A helical glycine, with no side chain to fill the space above it, sat among the valine and leucine side chains of this binding site, with arginines nearby. The target was a DUF305 domain-containing protein from an unclassified Synechococcus.

Target sequence: MTRVMLHHEGAVSMATEALQKSRRREIRQLARAIGVAQSQEIKQMQDWRLSWYPLAPQEPVMWHEEMGHQMAMTPEMISAMRMDTDLGAADPEFDLRFLQAMIQHHEGALVMAREALEKSKCPEIRQLATAIVTTQQAEIEQMRAWQKRWYPR

The starting design was a 92-residue minibinder: SKRRAELLLQQVFFEFTVMLAEIDEEDDEEKRDKLAKRAFKQLKKDLPVLEKEAGEESRKQLAARVLKALESMDNDSPVFREMKAYARRIAQ

Here is the predicted structure of the unmutated complex.
């Protein structure tokens, strides 16, 4: 759950950049949709974490499957889990950089969501994971189609 | 915590950029001005709340990000000029 929260924070950051820097309506509409949905999911996961683990540390931790316990995340681990990047200037290739980064980001989210569906019996987590798989898979397909159409190669 | 402050800053700024995008996409000058006034009102509410919840540094960071976003827009309306001045004052 912590990994998914950090990962979503990265998407919100990139969506915020796209709202400011992209001139394409399609990109701005998608960025708005991604940012709203993933911000709501971050809040939902944060509320679940506080309710289920009120004594747990607020700092990011990750589950270590071999050792069966949580471990503190290093700054490098946190950065890797966000899977975001500074998308740079509002230039004609900004949308390409956004598409490439967001597709890769969504592919990481799908891996984590499918893992959660395999390992969790919690109805709330399973419902969230199902929504992530459904929505982000459709968004990947759309983004790939736009990348091919607008930046053929 | 530092992390909680960063998350709150991100959320508030994202929501503000949504309002800016709505302003930028609105072709009707009267509706655009109403949206700008609403965004400015929300900014004036959000900055003190952010300071209370996440400290003065976070408030200054939000104001700086808002100012940068406003300066990137091609909008010279009186509401935008006032909003820029407000954000500039707080970011310092």
């Amino acid at each position: 759950m912590t990994r998914v929260m950090l990962h979503h924070e990265g998407a919100v950051s990139m969506a915020t950049e796209a709202l400011q820097k992209s001139r394409r309506r399609e990109i701005r509409q998608l960025a708005r949709a991604i940012g709203v949905a993933q911000s709501q999911e971050i809040k939902q996961m944060q509320d679940w974490r506080l309710s289920w683990y009120p004594l747990a540390p607020q700092e990011p931790v990750m589950w270590h499957e071999e050792m069966g316990h949580q471990m503190a995340m290093t700054p490098e681990m946190i950065s890797a889990m966000r899977m975001d990047t500074d998308l740079g200037a509002a230039d004609p290739e900004f949308d390409l950089r956004f598409l490439q980064a967001m597709i890769q980001h969504h592919e990481g989210a799908l891996v984590m969501a499918r893992e959660a569906l395999e390992k969790s019996k919690c109805p709330e987590i399973r419902q969230l994971a199902t929504a992530i798989v459904t929505t982000q898979q459709a968004e990947i397909e759309q983004m790939r189609a736009w990348q091919k159409r607008w930046y053929p190669r | 915590s530092k992390r909680r402050a960063e998350l709150l800053l991100q959320q508030v700024f994202f929501e503000f950029t949504v309002m800016l995008a709505e302003i930028d996409e609105e072709d009707d000058e009267e509706k655009r001005d109403k949206l700008a006034k609403r965004a400015f009102k929300q900014l004036k509410k959000d900055l003190p709340v952010l300071e209370k919840e996440a400290g003065e540094e976070s408030r200054k960071q939000l104001a700086a990000r808002v100012l940068k976003a406003l300066e990137s827009m091609d909008n010279d309306s009186p509401v935008f000029r006032e909003m820029k001045a407000y954000a500039r004052r707080i970011a310092q």

The binder laid its first helix across that glycine, target Gly35, reaching from the target's Glu9 at one end to its Arg28 and Arg32 at the other. All structures and binding outcomes here were computed, and none was checked by experiment. Each mutant was built on the incumbent, the best design up to that point, and every replacement was in the binder.

## Mutant 1

The first mutant combined p.Leu7Ile, p.Gln10Asn, p.Thr17Lys and p.Asp24Thr. On the target, Leu7 had touched Glu9, Ile42 and Gln46; Gln10, Glu9 and Val12; Thr17, Thr16, Leu19 and Gln20; and Asp24, Arg28. Relative to the incumbent, the mutant was predicted to bind far worse. It could not be placed reliably, so no single replacement could be blamed.

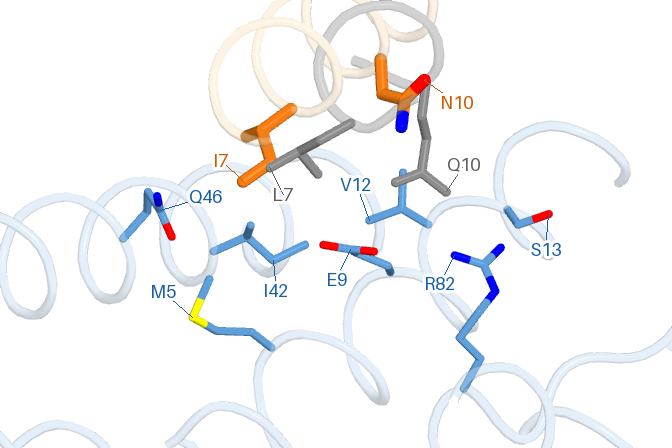
The p.Leu7Ile and p.Gln10Asn replacements near target Glu9, Val12 and Ile42, with old side chains gray, new ones orange and target residues blue. Here and below, any dashes link polar atoms that lie close in one sampled model; the text counts only contacts that most of the models share.

## Mutant 2

Here p.Phe13Ile altered a residue resting on target Thr16, while p.Glu51Gly altered one in the second helix without steady target contact. The pair appeared to improve predicted binding and was carried forward. Ile13 only grazed Thr16, and binder Arg3 gained contact with target Gln58, while binder Leu7 and Phe14 lost touch with target Ile42 and Thr16, respectively. These shifts did not explain the gain.

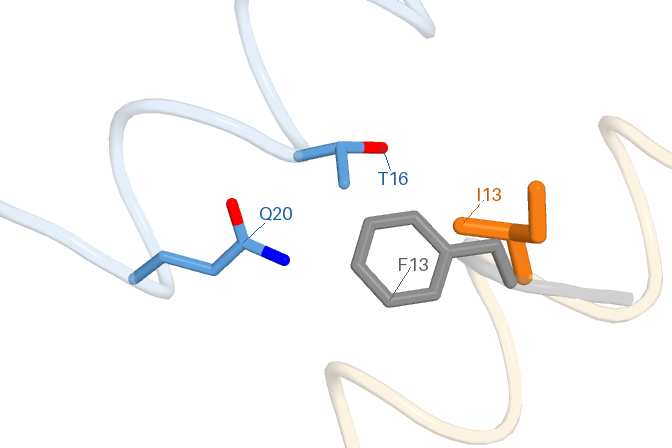
The p.Phe13Ile replacement beside target Thr16 and Gln20.

## Mutant 3

Before p.Val18Tyr and p.Glu25Asn, Val18 had leaned on target Arg32, and Glu25 had formed salt bridges with target Arg28 and Arg32. The change seemed to hurt predicted binding badly. Tyr18 reached target Leu19 and hydrogen-bonded to Arg32, but Asn25 kept only a hydrogen bond to Arg28. Losing a negative charge beside the arginines plausibly outweighed the tyrosine's added contact.

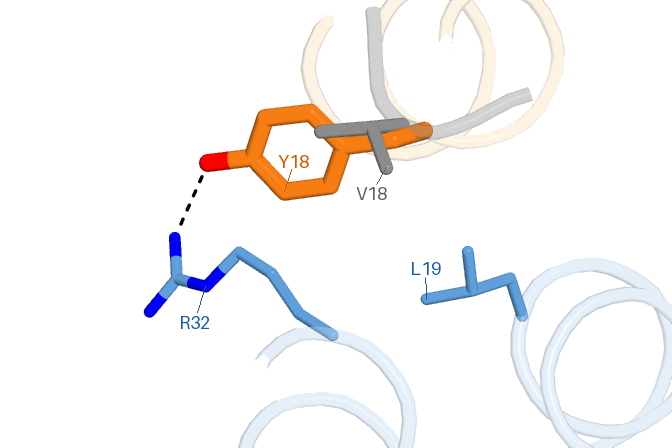
The p.Val18Tyr replacement beside target Leu19 and Arg32.

## Mutant 4

Next came p.Gln11Leu and p.Glu25Asp. Gln11 had no steady partner in the incumbent, whereas Glu25 bridged target Arg28 and Arg32. The predicted effect on binding was a reduction. Leu11 settled against target Ser39, Ile42 and Lys43, but Asp25 reached only Arg28, and binder Asp24 lost its salt bridge there. Aspartate, one methylene shorter than glutamate, may have kept the charge without enough reach.

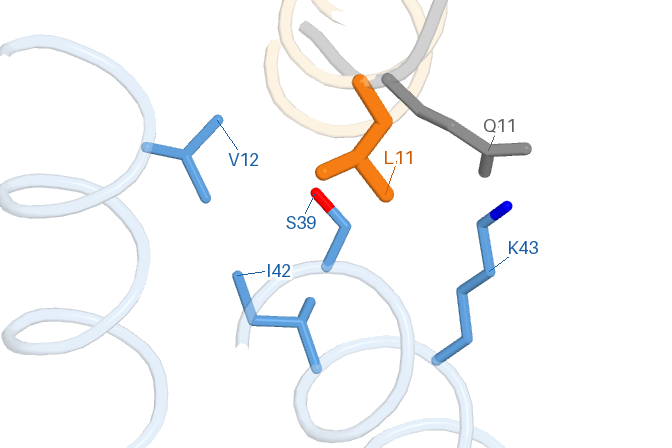
The p.Gln11Leu replacement near target Ser39, Ile42 and Lys43.

## Mutant 5

The p.Arg3Ala replacement, paired with p.Gln11Asn at the unengaged position 11, changed a residue that had formed a salt bridge with target Glu9 and touched Gln58. In this mutant, the binder's modelled hold was much weaker. Ala3 merely brushed target Glu59 and Pro60, and Asn11 scarcely reached Ser39. The lost charge pair was the likeliest cause.

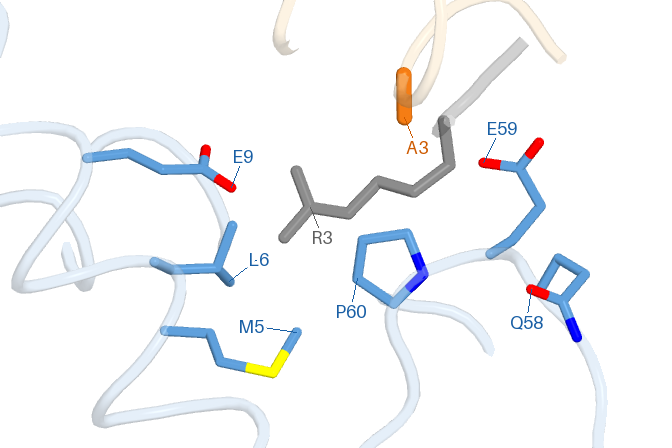
The p.Arg3Ala replacement near target Glu9, Gln58, Glu59 and Pro60.

## Mutant 6

This mutant carried p.Lys2Met, p.Arg3His, p.Leu7Phe and p.Glu25Gln. Lys2 had grazed target Glu59, Arg3 and Leu7 had met target Glu9, and Glu25 had paired with target Arg28 and Arg32. Against the incumbent, predicted binding was far worse. Met2 made a backbone hydrogen bond to Glu59, and Phe7 added contact with target Ile42 and Gln46. However, His3 offered Glu9 a hydrogen bond in place of a salt bridge, and Gln25 hardly met Arg28. Removing charge at both ends of the helix probably dominated.

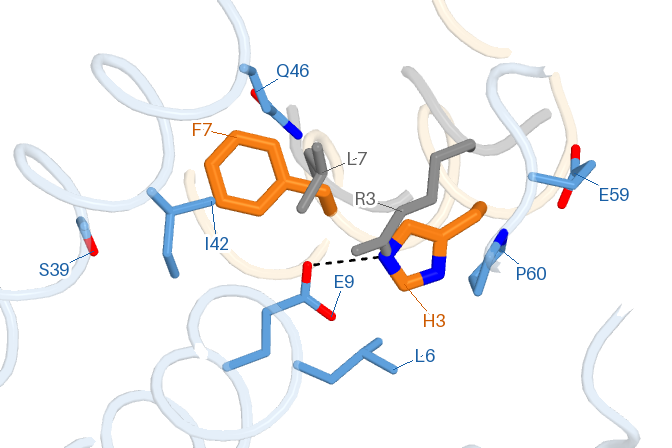
The p.Arg3His and p.Leu7Phe replacements near target Glu9, Ile42, Gln46 and Pro60.

## Mutant 7

With p.Gln11Phe and p.Glu25Asp, the unengaged glutamine became aromatic, and the glutamate bridging target Arg28 and Arg32 was shortened. The pair appeared to impair predicted binding. Phe11 covered target Ser39, Ile42 and Lys43, while Asp25 lost Arg32 and binder Asp24 lost its bridge to Arg28. The resemblance to mutant 4 suggested the shared aspartate as the cause.

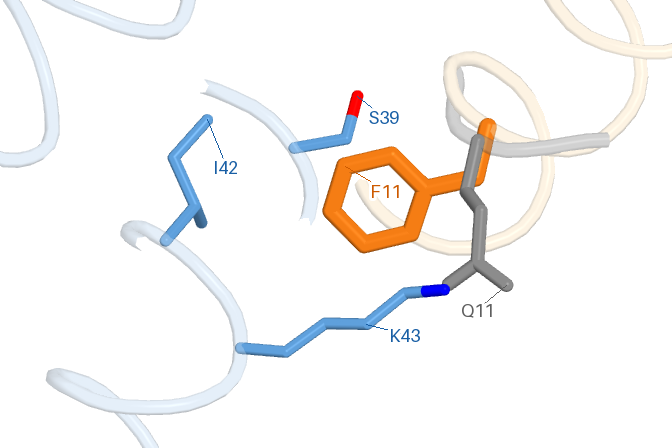
The p.Gln11Phe replacement beside target Ser39, Ile42 and Lys43.

## Mutant 8

The replacements were p.Gln10Asn, p.Phe14Met, p.Glu22Arg and p.Glu25His. Gln10 had hydrogen-bonded to the backbone of target Glu9, and Phe14 had lain among target Val12, Leu19, Arg32, Gly35 and Val36. Glu22 had grazed Arg32, and Glu25 had bridged it and Arg28. The change seemed to hurt predicted binding severely. No trustworthy binding arrangement emerged. Losing the central ring and bringing positive charge toward the arginines could each have contributed.

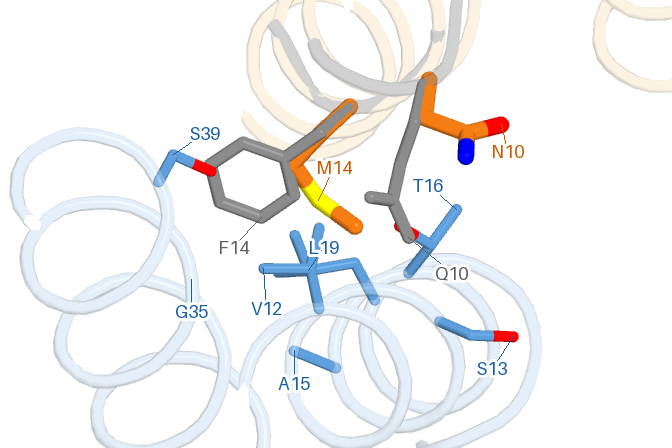
The p.Phe14Met and p.Gln10Asn replacements, laid onto the incumbent's pose, near target Val12, Leu19 and Gly35.

## Mutant 9

In p.Arg4Gln and p.Gln10Leu, Arg4 had lacked a steady partner, while Gln10 had rested on target Glu9 and Val12 and bonded to the Glu9 backbone. The computed effect on binding was an improvement, and both replacements were kept. Leu10 retained the packing without the hydrogen bond, Gln4 skimmed target Gln46, Leu50 and Gln58, and binder Ser1 bonded to Gln58. Leucine may have suited the nonpolar Val12 better, though its contribution was not isolated.

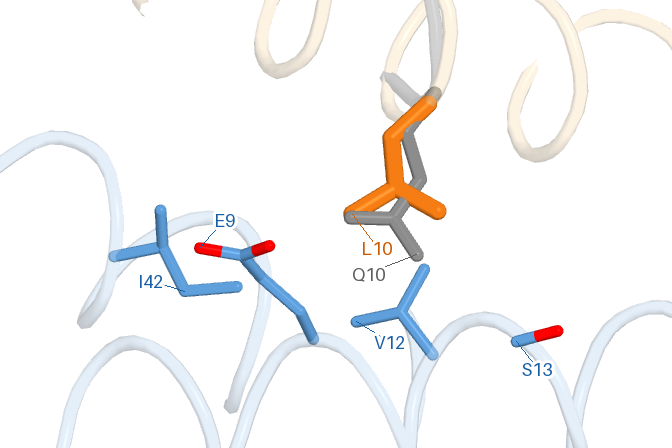
The p.Gln10Leu replacement near target Glu9, Val12, Ser13 and Ile42.

## Mutant 10

The pair p.Gln11Phe and p.Glu25Asp was tested on the new incumbent, where Gln11 remained unengaged and Glu25 still bridged target Arg28 and Arg32. The binder's predicted hold was weaker. Phe11 again covered target Ser39, Ile42 and Lys43, and Asp25 again missed Arg32. New salt bridges from binder Glu15 to Lys43 and binder Glu22 to Arg32 apparently did not compensate.

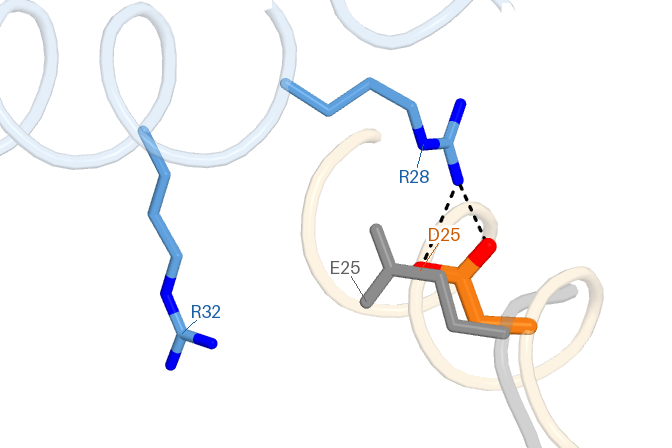
The p.Glu25Asp replacement beside target Arg28 and Arg32.

## Mutant 11

This mutant joined p.Gln4Glu, p.Leu7Phe, p.Leu10Phe and p.Glu25Ser. On the target, Gln4 had skimmed Gln46, Leu50 and Gln58; Leu7 had touched Glu9, Ile42 and Gln46; Leu10, Glu9 and Val12; and Glu25, Arg28 and Arg32. Relative to the incumbent, it was expected to bind far worse. Its position on the target was unresolved, leaving crowding by neighboring rings and loss of the acid as possible explanations.

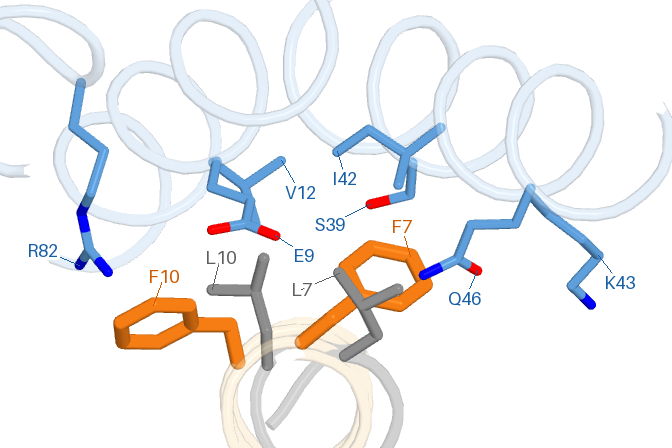
The p.Leu7Phe and p.Leu10Phe replacements near target Glu9, Val12 and Ile42.

## Mutant 12

Here p.Thr17Asp changed a residue nestled against target Thr16, Leu19 and Gln20, and p.Asn75Asp changed a loop residue without steady target contact. The pair appeared to impair predicted binding greatly. No dependable complex was obtained. Together with Lys17 in mutant 1, this suggested that charge was poorly tolerated beside Leu19, where it would be partly shielded from water.

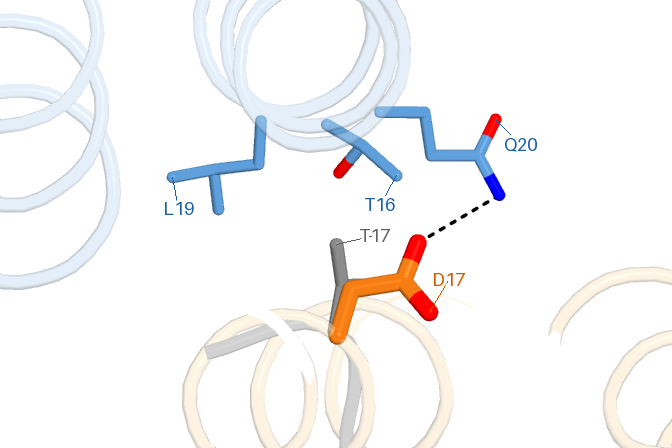
The p.Thr17Asp replacement beside target Thr16, Leu19 and Gln20.

## Mutant 13

The replacements p.Glu6Trp and p.Glu25Gln altered acids that had paired with target Arg82 and with target Arg28 and Arg32, respectively. The change seemed to hurt predicted binding substantially. Trp6 lay against Arg82 and hydrogen-bonded to target Glu9, Gln25 scarcely reached Arg28, and binder Asp24 lost its salt bridge. Neutral contacts were probably poor substitutes for charge pairs.

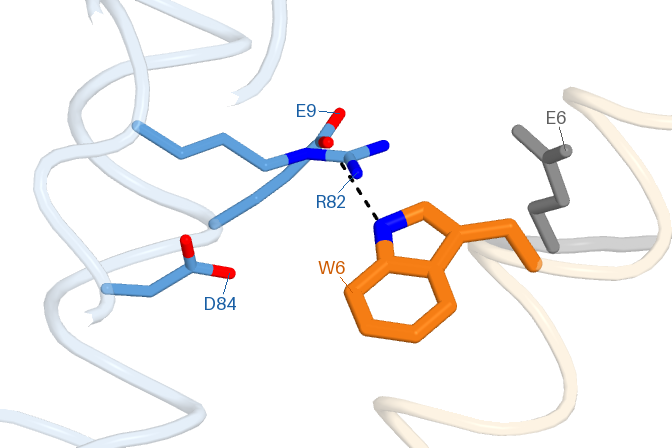
The p.Glu6Trp replacement near target Glu9, Arg82 and Asp84.

## Mutant 14

With p.Thr17Ser, the residue touching target Thr16, Leu19 and Gln20 lost a methyl group, while p.Pro78Glu changed a fourth-helix residue without steady target contact. The predicted effect on binding was roughly neutral, so the incumbent stayed. Ser17 gave up Thr16, kept Leu19 and hydrogen-bonded to Gln20. A small, uncharged hydroxyl side chain seemed sufficient.

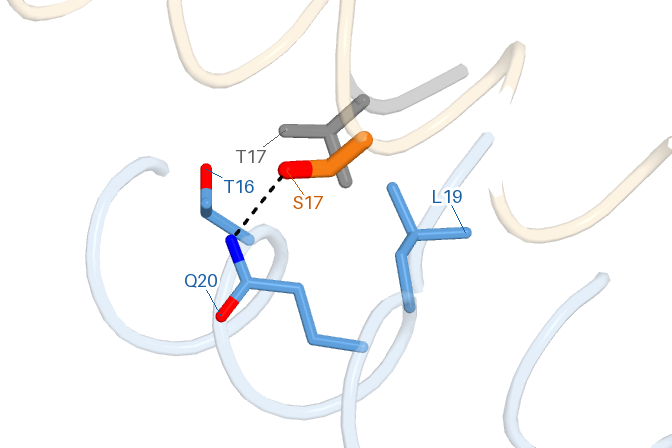
The p.Thr17Ser replacement beside target Thr16, Leu19 and Gln20.

## Mutant 15

This mutant combined p.Gln11Phe, p.Thr17Ser, p.Glu71Lys and p.Ser72Gly. Only Thr17 had made steady contact, with target Thr16, Leu19 and Gln20. The binder's modelled hold was stronger, and all four replacements were carried forward. Phe11 covered target Ser39, Ile42 and Lys43, Ser17 bonded to Gln20, and binder Glu22 bridged to target Arg32. Lys71 and Gly72 remained unengaged. Added nonpolar contact from Phe11, this time with Glu25 retained, was a plausible but unisolated cause.

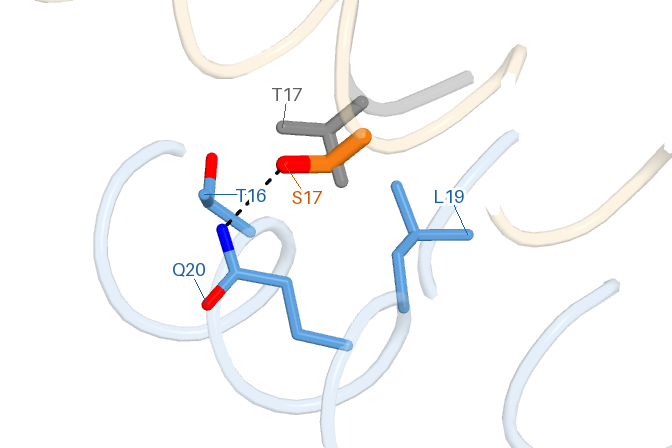
The p.Thr17Ser replacement with target Thr16, Leu19 and Gln20.

## Mutant 16

Next, p.Glu25Asp accompanied p.Ala63Gly. Binder Glu25 now bridged to target Arg28 and met target Arg25 through packing and a backbone hydrogen bond, while Ala63, in the third helix, had no steady target contact. Against the incumbent, predicted binding was worse. Asp25 kept those contacts and added a salt bridge to Arg25, although binder Asp24 lost its packing against Arg28. Reach alone could not explain this result, and the glycine may have loosened its helix.

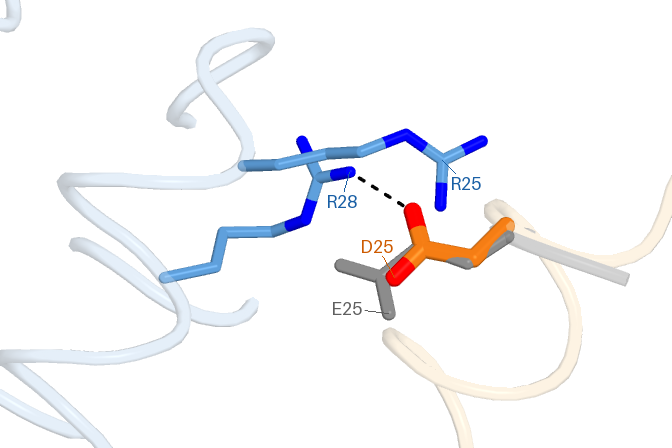
The p.Glu25Asp replacement beside target Arg25 and Arg28.

## Mutant 17

Before p.Leu10Phe and p.Phe14Gly, Leu10 had touched target Glu9, Val12 and Ser13, and Phe14 had spanned target Val12, Leu19, Arg32, Gly35 and Val36. The pair appeared to impair predicted binding drastically. The binder found no reliable placement. Glycine probably emptied the center of the interface and weakened the helix, though Phe10 may also have fitted poorly.

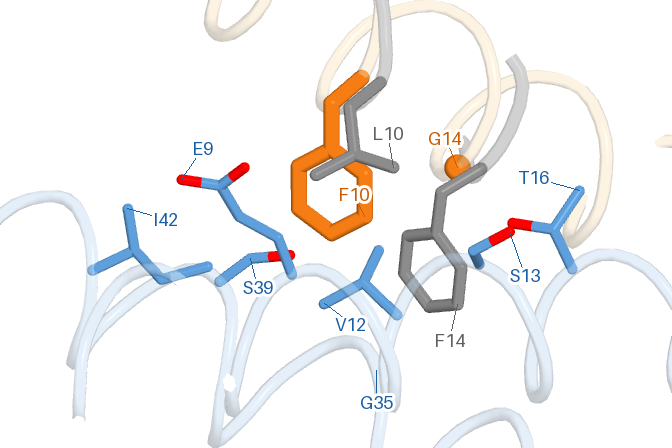
The p.Leu10Phe and p.Phe14Gly replacements, laid onto the incumbent's pose, near target Val12, Thr16 and Gly35.

## What the predictions favored

The best design was mutant 15, with a confidently modelled interface and far better predicted binding than the start. It had accumulated p.Arg4Gln, p.Gln10Leu, p.Gln11Phe, p.Phe13Ile, p.Thr17Ser, p.Glu51Gly, p.Glu71Lys and p.Ser72Gly.

Final sequence: SKRQAELLLLFVIFEFSVMLAEIDEEDDEEKRDKLAKRAFKQLKKDLPVLGKEAGEESRKQLAARVLKALKGMDNDSPVFREMKAYARRIAQ

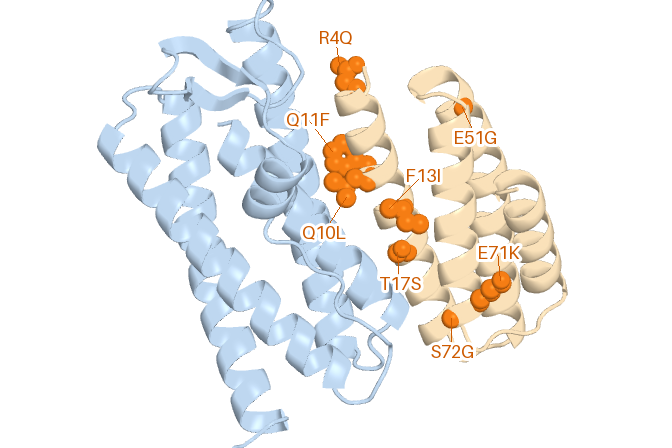
The final complex, with the target pale blue, the binder pale orange and side chains differing from the start as orange spheres.

The predictions favored a helix with a nonpolar middle and charged ends. Binder Phe14 occupied the space over target Gly35, supported by leucines at 7 and 10 near target Ile42 and Val12, and by Phe11 across target Ser39, Ile42 and Lys43. Binder position 17 suited serine or threonine beside target Leu19 and Gln20.

At one end, binder Arg3 and Glu6 complemented target Glu9 and Arg82. At the other, binder Glu22, Asp24 and Glu25 complemented target Arg32 and Arg28. Every mutant that replaced Glu25 fared worse, even with aspartate, although other replacements always accompanied it. With the same caveat, the predictions argued against removing the ring at 14, placing charge at 17, putting aromatics at 7 or 10, and trading salt bridges for neutral contacts.